Designing an antibody fragment against FliJ

The binder covers a helical surface of FliJ, a bacterial flagellar protein. Two stretches far apart in sequence form this surface, which mixes nonpolar side chains with charged and polar ones.

Target sequence: MAVPFHLQTLLDYRQLKERQAKQSLASALQRQEAVLVEINRMRAELDCLCRDFVRRQAEGLPAAEIDLYQRNIQLRQHQLHQLEDELQQKKAEVAEARNLLLKISTEKKSVERLRDRHEREQLQRQKRLEGAVLDEIALRNLGEMS

The starting binder is an antibody Fv: VH: EVKLLESGPGLVQPSQTLSLTCTVSGFSLTSYLVSWVRQPPGKGLEWIAAILPGGRIFYNSALKSRLSINRDTSKSQVFLKMNSLQTEDTAIYFCTRDKQLYVFAYWGPGTMVTVSS VL: DIQMTQSPPSLSASLGDKVTITCQASQDVGSYVAWYQQKPGKAPRQLIRYGSYLELGTPSRFSGSGSGRDFSFSISNVASEDIASYYCLQEYFGFTFGAGTKLEIK

Here is the predicted structure of the unmutated complex.
């Protein structure tokens, strides 16, 4: 019936790469979200620890316990800084994945436009062929009436 | 675990047809791109063909007239046939699978094919 | 039929050197060039995709650049573990490897 689109295998390949790039972006976003969740949890825990320290100092803390609170707060502040650095790295990974998806999607759309033009041309050809068949039938019927 | 394993005849005479099988495990052939790649001894890599998840085949145009690629998805096997072998076809033949944006990410160990009288 | 002309076929470098490998495509391939490393007796490994994007786990001393028809790959601060053959690959239409560049350390 219709002539096959000669770049169909290329289009299938570009569609595969686009799906893979979308999956890669989704994975990068999930990793970024996981770090952000951990940051928020660490901030909440640090805030609770700081408030507990203030309360316990007002009640009277031994010097040894004051030192333990201060060391624990300092440790968690350090861990939070490490997580914030990790978040910046995850943001860079997301940006890279997004840029790559854009490039791949653009190249796929270029091939899709060629496929869409091909389909329109095949439809027009089919309409002309059907019109010629109908004209032949009409001419035959007219001749038989005579 | 993703594995690919090539098998073939080892020694073949000129003008004969090469038949290779890639047996895969750990993934579905309908979900990934699988390729054949060869490497003559001491020389570079040459892509032969790829079969897409949907079953369409991408050929190296220089080899296309001599190639036939098929698969049996129920047996997890990809087949390569190459007609009219010559001594220049002597190479290690690899089966490969893609991983996301890596087109040749997983490699089998390769099978040596020697074309000699 | 897209050909990839890779040069040089071999390089000899000292530790810490910067080396550059080039590939020229026979037609415009956009940014659809990858770079592979193959160590002796091992399967090839992709280091760079789409001209310049480092794969996860690729040391930052590796870089790629170019678009269209002219592409380059560089290793800064060459180390002993970089002894390998390097291949460009076009992925624009089909797949074509360059002929390869063998890197040796003096």
């Amino acid at each position: 019936m219709a002539v096959p689109f000669h770049l169909q295998t290329l289009l299938d390949y570009r569609q595969l790469k686009e799906r893979q790039a979308k999956q890669s972006l989704a994975s990068a976003l999930q990793r970024q979200e996981a770090v952000l969740v951990e940051i928020n949890r660490m901030r909440a825990e640090l805030d609770c620890l700081c408030r507990d320290f203030v309360r316990r100092q007002a009640e009277g803390l031994p010097a040894a316990e004051i030192d333990l609170y201060q060391r624990n707060i300092q440790l968690r502040q350090h861990q939070l800084h490490q997580l914030e650095d990790e978040l910046q790295q995850k943001k860079a990974e997301v940006a890279e994945a997004r840029n790559l998806l854009l490039k791949i999607s653009t190249e796929k759309k270029s091939v899709e436009r060629l496929r869409d033009r091909h389909e329109r041309e095949q439809l027009q050809r089919q309409k002309r062929l059907e019109g010629a068949v109908l004209d032949e039938i009409a001419l035959r019927n007219l001749g038989e009436m005579s | 675990e993703v594995k690919l394993l090539e098998s073939g005849p080892g020694l073949v005479q000129p003008s004969q047809t090469l038949s290779l099988t890639c047996t895969v495990s750990g993934f579905s052939l309908t979900s990934y791109l699988v390729s054949w790649v060869r490497q003559p001894p001491g020389k570079g890599l040459e892509w032969i063909a790829a079969i897409l998840p949907g079953g369409r085949i991408f050929y190296n145009s220089a080899l296309k007239s001599r190639l036939s690629i098929n698969r049996d998805t129920s047996k997890s096997q990809v087949f390569l046939k190459m007609n009219s072998l010559q001594t220049e076809d002597t190479a290690i033949y690899f089966c490969t699978r893609d991983k996301q944006l890596y087109v040749f990410a997983y490699w089998g160990p390769g099978t040596m094919v020697t074309v000699s009288s | 039929d897209i050909q990839m002309t890779q040069s040089p076929p071999s390089l000899s470098a000292s530790l810490g050197d910067k080396v550059t490998i080039t590939c020229q495509a026979s037609q415009d391939v956009g940014s659809y060039v990858a770079w592979y490393q193959q160590k002796p007796g091992k399967a090839p490994r992709q280091l760079i995709r789409y001209g310049s994007y480092l794969e996860l786990g690729t040391p930052s001393r590796f870089s790629g650049s170019g678009s269209g028809r002219d592409f380059s790959f560089s290793i800064s601060n060459v180390a002993s573990e970089d002894i390998a053959s390097y291949y460009c690959l076009q992925e624009y239409f089909g797949f074509t490897f360059g002929a390869g560049t063998k890197l040796e350390i003096k």

Binder residues carry H: for the heavy chain or L: for the light chain, and target residues have no prefix. Numbering is sequential along each chain. All structures and binding outcomes here are computed, not measured. Each variant is compared with the parent sequence, the best design up to that point.

We begin with H:L101H in CDR-H3, where leucine packs against A21 and L100. This binder is predicted to underperform the parent sequence by a wide margin. No reliable pose emerges, but a polar ring probably suits these nonpolar neighbours poorly.

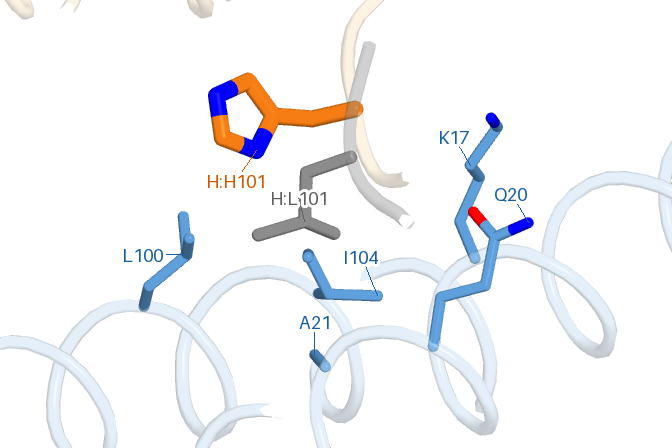
H:L101H near A21 and L100, with the old side chain gray, the new one orange and target residues blue. Dashes in these pictures mark polar contacts in a single prediction; the text goes by what most predictions agree on, which may be fewer bonds.

L:Y50H replaces a CDR-L2 tyrosine resting on L100 and I104. With this substitution, predicted binding suffers badly. The complex cannot be modelled with confidence; histidine may be too polar to cover these aliphatic side chains.

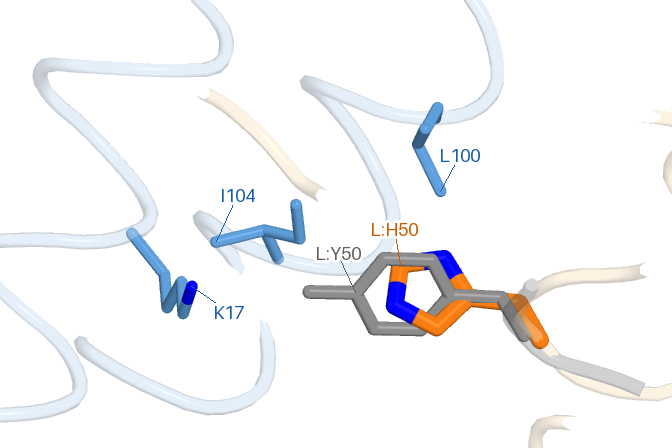
L:Y50H laid onto the parent's pose, near L100 and I104.

H:L52R changes a CDR-H2 leucine that touches T9, D12 and Y13. The binder with arginine is expected to fall far below the parent sequence. Its placement is uncertain. Although D12 offers an opposite charge, it already pairs with H:R56, and another cation may crowd the site.

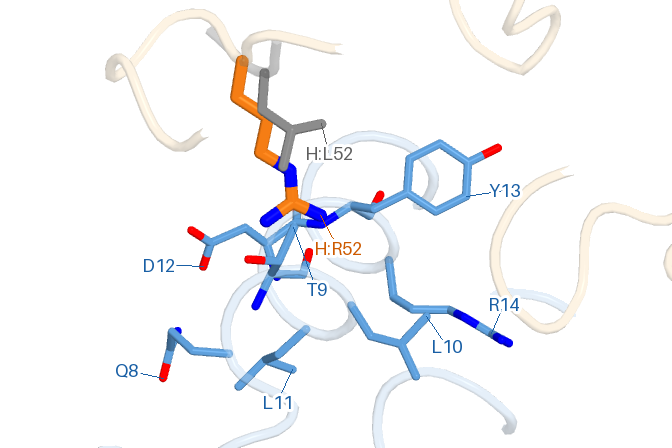
H:L52R laid onto the parent's pose, near T9, D12 and Y13.

L:Y92L alters a CDR-L3 tyrosine whose backbone hydrogen-bonds to R14. Here we have a binder predicted to underperform the parent sequence. It has no dependable pose, and the old contact explains little, since leucine offers the same backbone atoms.

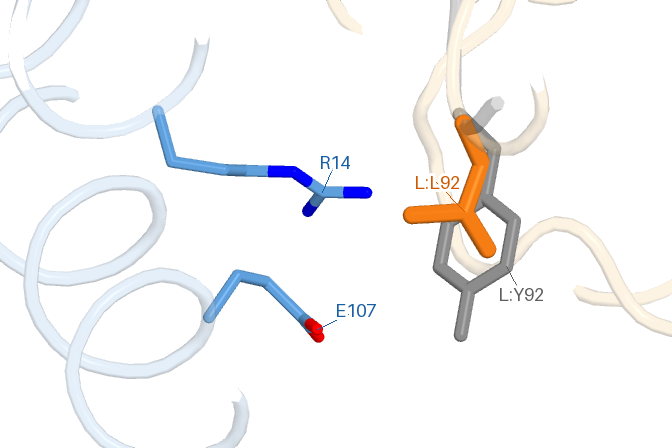
L:Y92L laid onto the parent's pose, near R14 and E107.

H:L101W returns to the leucine against A21 and L100. With tryptophan, modelled binding suffers severely. No trustworthy pose results. Taken with histidine, this suggests that the site favors a compact aliphatic side chain over a rigid ring.

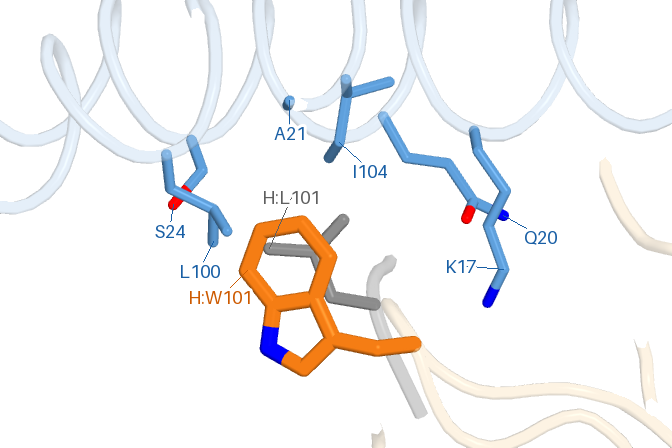
H:L101W near A21, L100 and I104.

L:Y92S revisits the tyrosine with the backbone bond to R14. The binder with serine roughly matches the parent sequence in predicted binding. It keeps that bond and adds a side-chain hydrogen bond to R14, while H:L52 loses T9 and L:Y53 loses L100. Tyrosine and serine share a hydroxyl that leucine lacks, so polarity may matter more than size here.

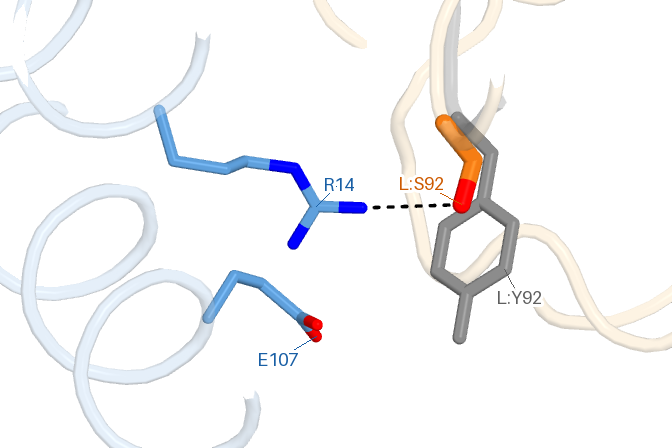
L:Y92S near R14 and E107.

L:R49V replaces a framework arginine that forms a salt bridge with E96 and packs on L100. This binder is computed to perform far worse than the parent sequence. Its pose is unresolved, but short, neutral valine presumably supplies neither the reach nor the polar interactions of arginine.

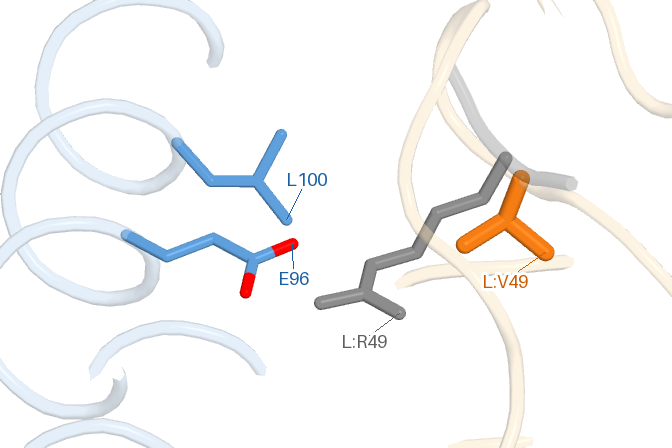
L:R49V laid onto the parent's pose, near E96 and L100.

L:Y50M again changes the tyrosine on L100 and I104. With methionine, predicted binding improves. Both contacts persist, L:E91 gains a salt bridge with K17, and H:Q100 reaches S24. Meanwhile H:L52 loses T9, H:F58 loses L10, and H:Q100 loses its backbone bond to K17. A flexible, nonpolar chain probably fits this patch better than either ring. This variant becomes the parent sequence.

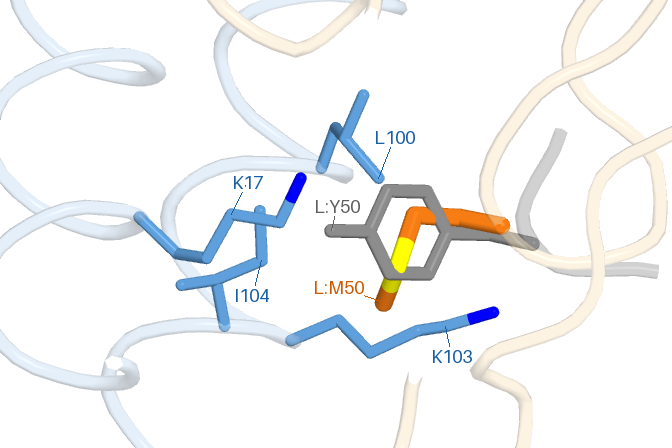
L:Y50M near K17, L100 and I104.

H:Q100E alters a CDR-H3 glutamine that packs on Q23 and S24, hydrogen-bonds to S27 and makes a backbone bond to Q20. The binder with glutamate is predicted to outbind the parent sequence. It keeps these contacts except the Q20 bond, and L:R49 gains a hydrogen bond to S24, while H:L52 loses Y13 and H:R56 loses Q8. A carboxylate may accept the hydrogen bond from S27 more strongly, though the contacts do not settle the cause. The substitution is carried forward.

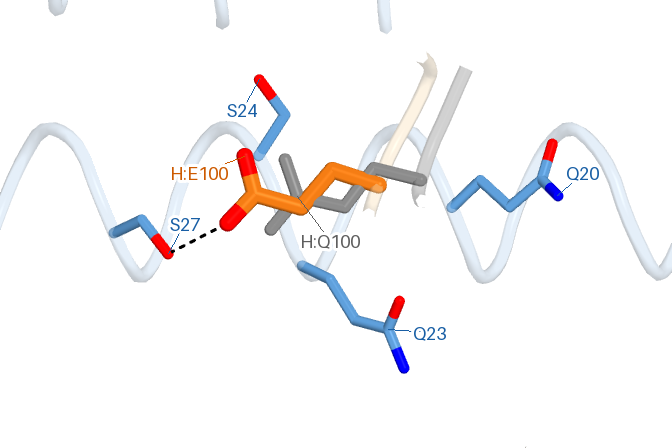
H:Q100E near Q20, Q23, S24 and S27.

L:Y32V changes a CDR-L1 tyrosine lying against I104 and E107. Here the binder is expected to underperform the parent sequence greatly. No convincing pose is found; valine is probably too short to fill the ring's place.

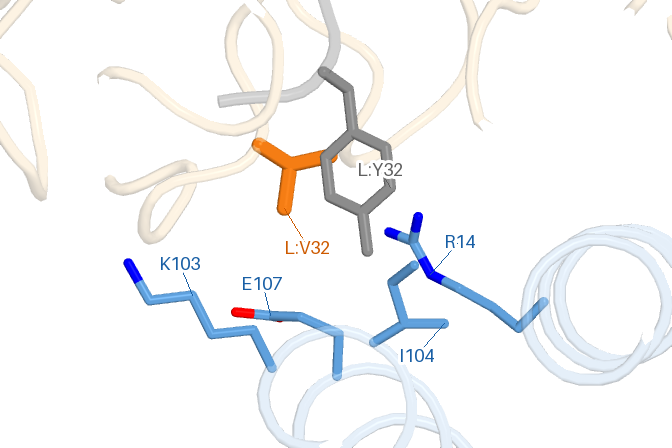
L:Y32V near I104 and E107.

L:L54Y replaces a CDR-L2 leucine with no steady target contact. Predicted binding is essentially unaffected. Tyrosine also makes no lasting contact, which likely explains the tolerance. New contacts elsewhere, from L:Y32 to K17 and from L:F93 and L:G94 to Y13, bring no clear benefit, and the leucine stays.

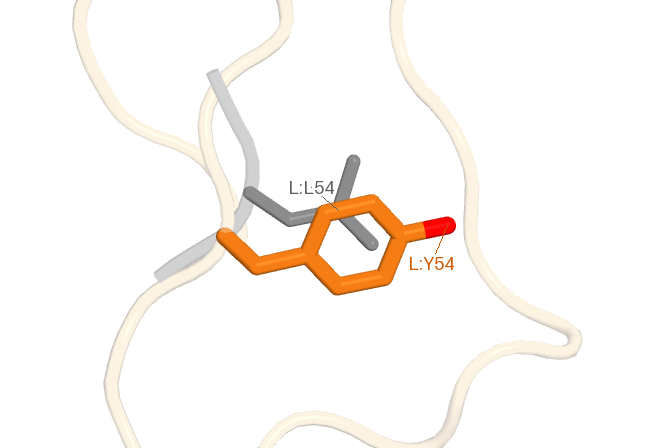
L:L54Y, with no target residue close enough to be drawn.

L:F93I alters a CDR-L3 phenylalanine packed on T9 and L10. The binder with isoleucine is modelled to bind about as well as the parent sequence. Isoleucine only grazes L10, while H:L52 regains Y13 and H:R56 regains Q8, perhaps offsetting the loss. The parent sequence is unchanged.

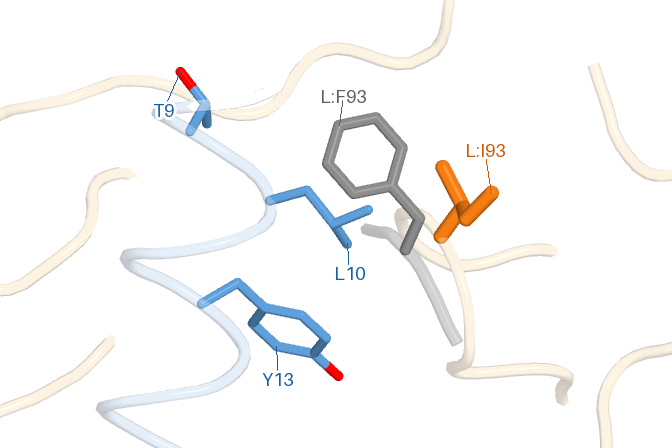
L:F93I near T9, L10 and Y13.

L:L56R changes a CDR-L2 leucine that just brushes R31 and E93. This binder is predicted to perform on a par with the parent sequence. Arginine forms a salt bridge with E93 and packs on R31, but sits near the positive charges of R31 and K90. Attraction and repulsion may cancel. Elsewhere H:R56 gains a hydrogen bond to T9 and L:R49 loses its bond to S24. The substitution is not kept.

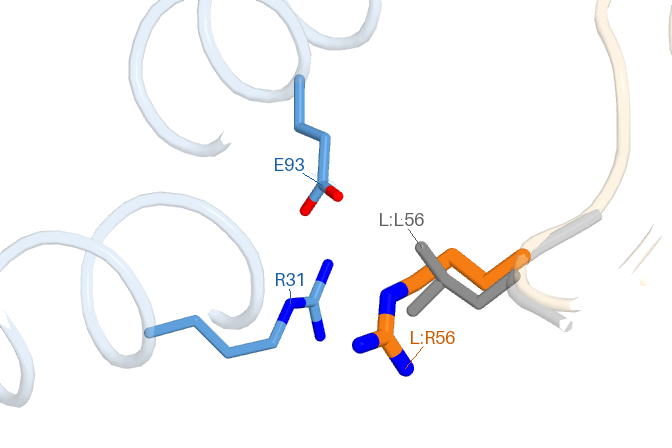
L:L56R near R31 and E93.

L:F93V tests the phenylalanine on T9 and L10 again. With valine, computed binding is about the same. Valine makes only glancing contact with L10 and R14, and heavy-chain contacts shift, including a restored backbone bond from H:E100 to Q20. Since both smaller residues are tolerated, the ring seems dispensable, though it remains in the parent sequence.

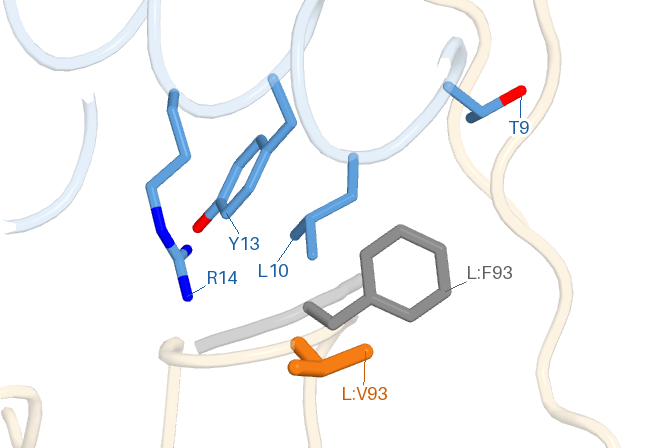
L:F93V near T9, L10 and R14.

H:L52F replaces a leucine that now touches only D12. The binder with phenylalanine is expected to outbind the parent sequence. The ring spans D12, Y13 and L16. H:P53 also gains R19, H:F58 gains D12 and L:Y32 gains K17, while H:R56 loses T9 and L:E91 loses a backbone bond to Y13. A broad, neutral face probably covers this part of the helix better than leucine does, without arginine's charge. This variant becomes the parent sequence.

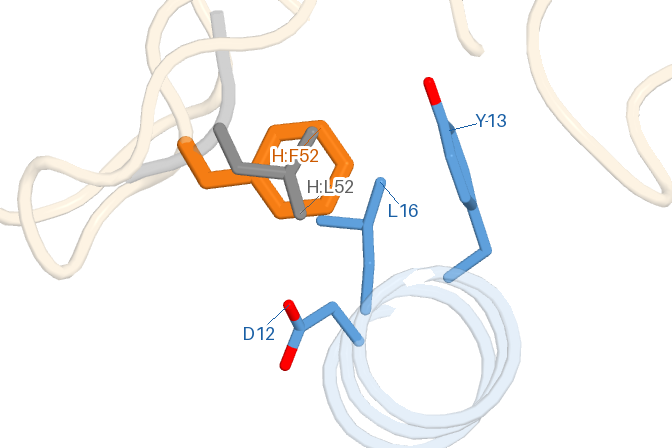
H:L52F near D12, Y13 and L16.

L:Y32L changes a tyrosine that now packs on R14, K17 and E107 and hydrogen-bonds to E107. Here the binder is predicted to fall well short of the parent sequence. Its pose is unreliable. Like valine, leucine lacks both the ring and the hydroxyl, and either could matter among these long, charged side chains.

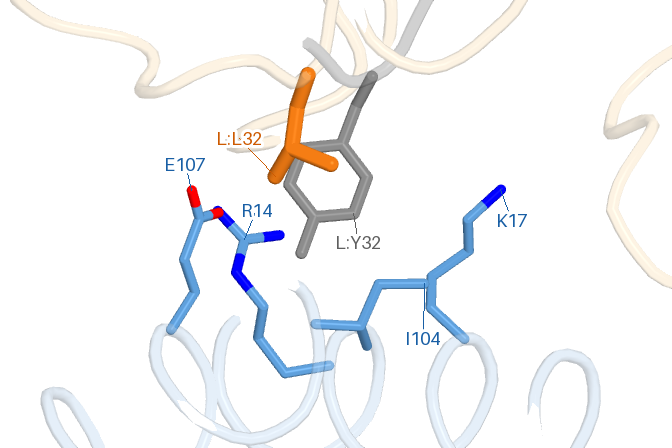
L:Y32L near R14, K17 and E107.

L:E91Y replaces a CDR-L3 glutamate that packs on K17, forms a salt bridge with it and makes a backbone bond to R14. With tyrosine, predicted binding suffers heavily. No firm pose is obtained; lost charge pairing and added bulk are both plausible causes.

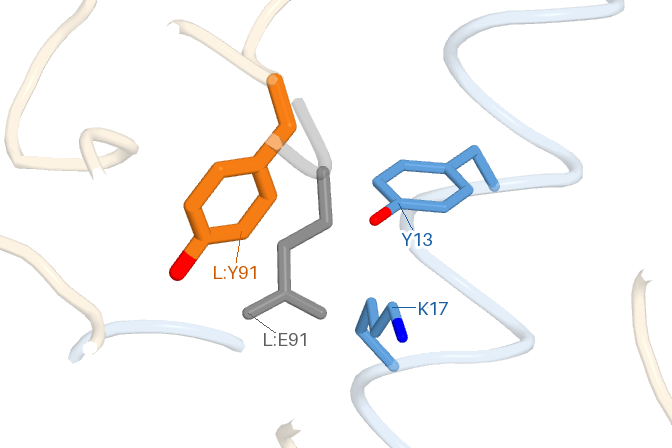
L:E91Y near Y13 and K17.

The best design overall carries H:L52F + H:Q100E + L:Y50M. It is predicted to bind far better than the starting design, although its modelled interface is only moderately confident.

Final sequence: VH: EVKLLESGPGLVQPSQTLSLTCTVSGFSLTSYLVSWVRQPPGKGLEWIAAIFPGGRIFYNSALKSRLSINRDTSKSQVFLKMNSLQTEDTAIYFCTRDKELYVFAYWGPGTMVTVSS VL: DIQMTQSPPSLSASLGDKVTITCQASQDVGSYVAWYQQKPGKAPRQLIRMGSYLELGTPSRFSGSGSGRDFSFSISNVASEDIASYYCLQEYFGFTFGAGTKLEIK

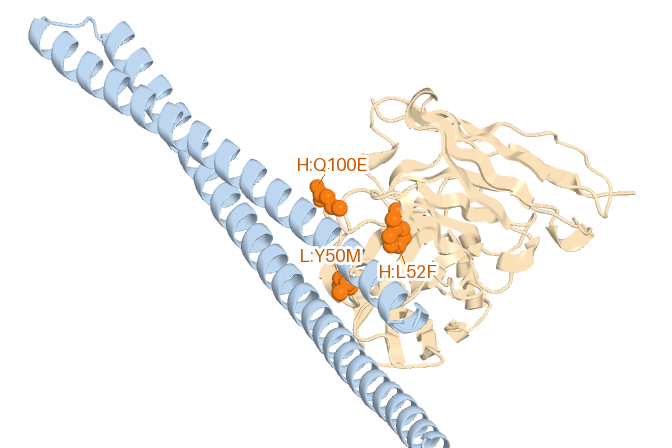
The final complex, with the target pale blue, the binder pale orange and the side chains that differ from the start as orange spheres.

What does this target want? The predictions favor nonpolar cover for its nonpolar patches: methionine at L:50 over L100 and I104, leucine at H:101 beside A21 and I104, and phenylalanine at H:52 against Y13 and L16. Its polar surface favors glutamate at H:100 near S27, glutamate at L:91 opposite K17, and tyrosine at L:32 among R14, K17 and E107. Arginine at L:49 is favored over valine, although its partner shifts from E96 to S24, and L:92 does better with a hydroxyl-bearing residue than with leucine.

L:54, L:56 and L:93 tolerate the substitutions tried without predicted gain. The predictions argue against histidine or tryptophan at H:101, histidine at L:50, arginine at H:52, aliphatic replacements at L:32, and trading the charged side chains at L:49 and L:91 for valine and tyrosine, respectively.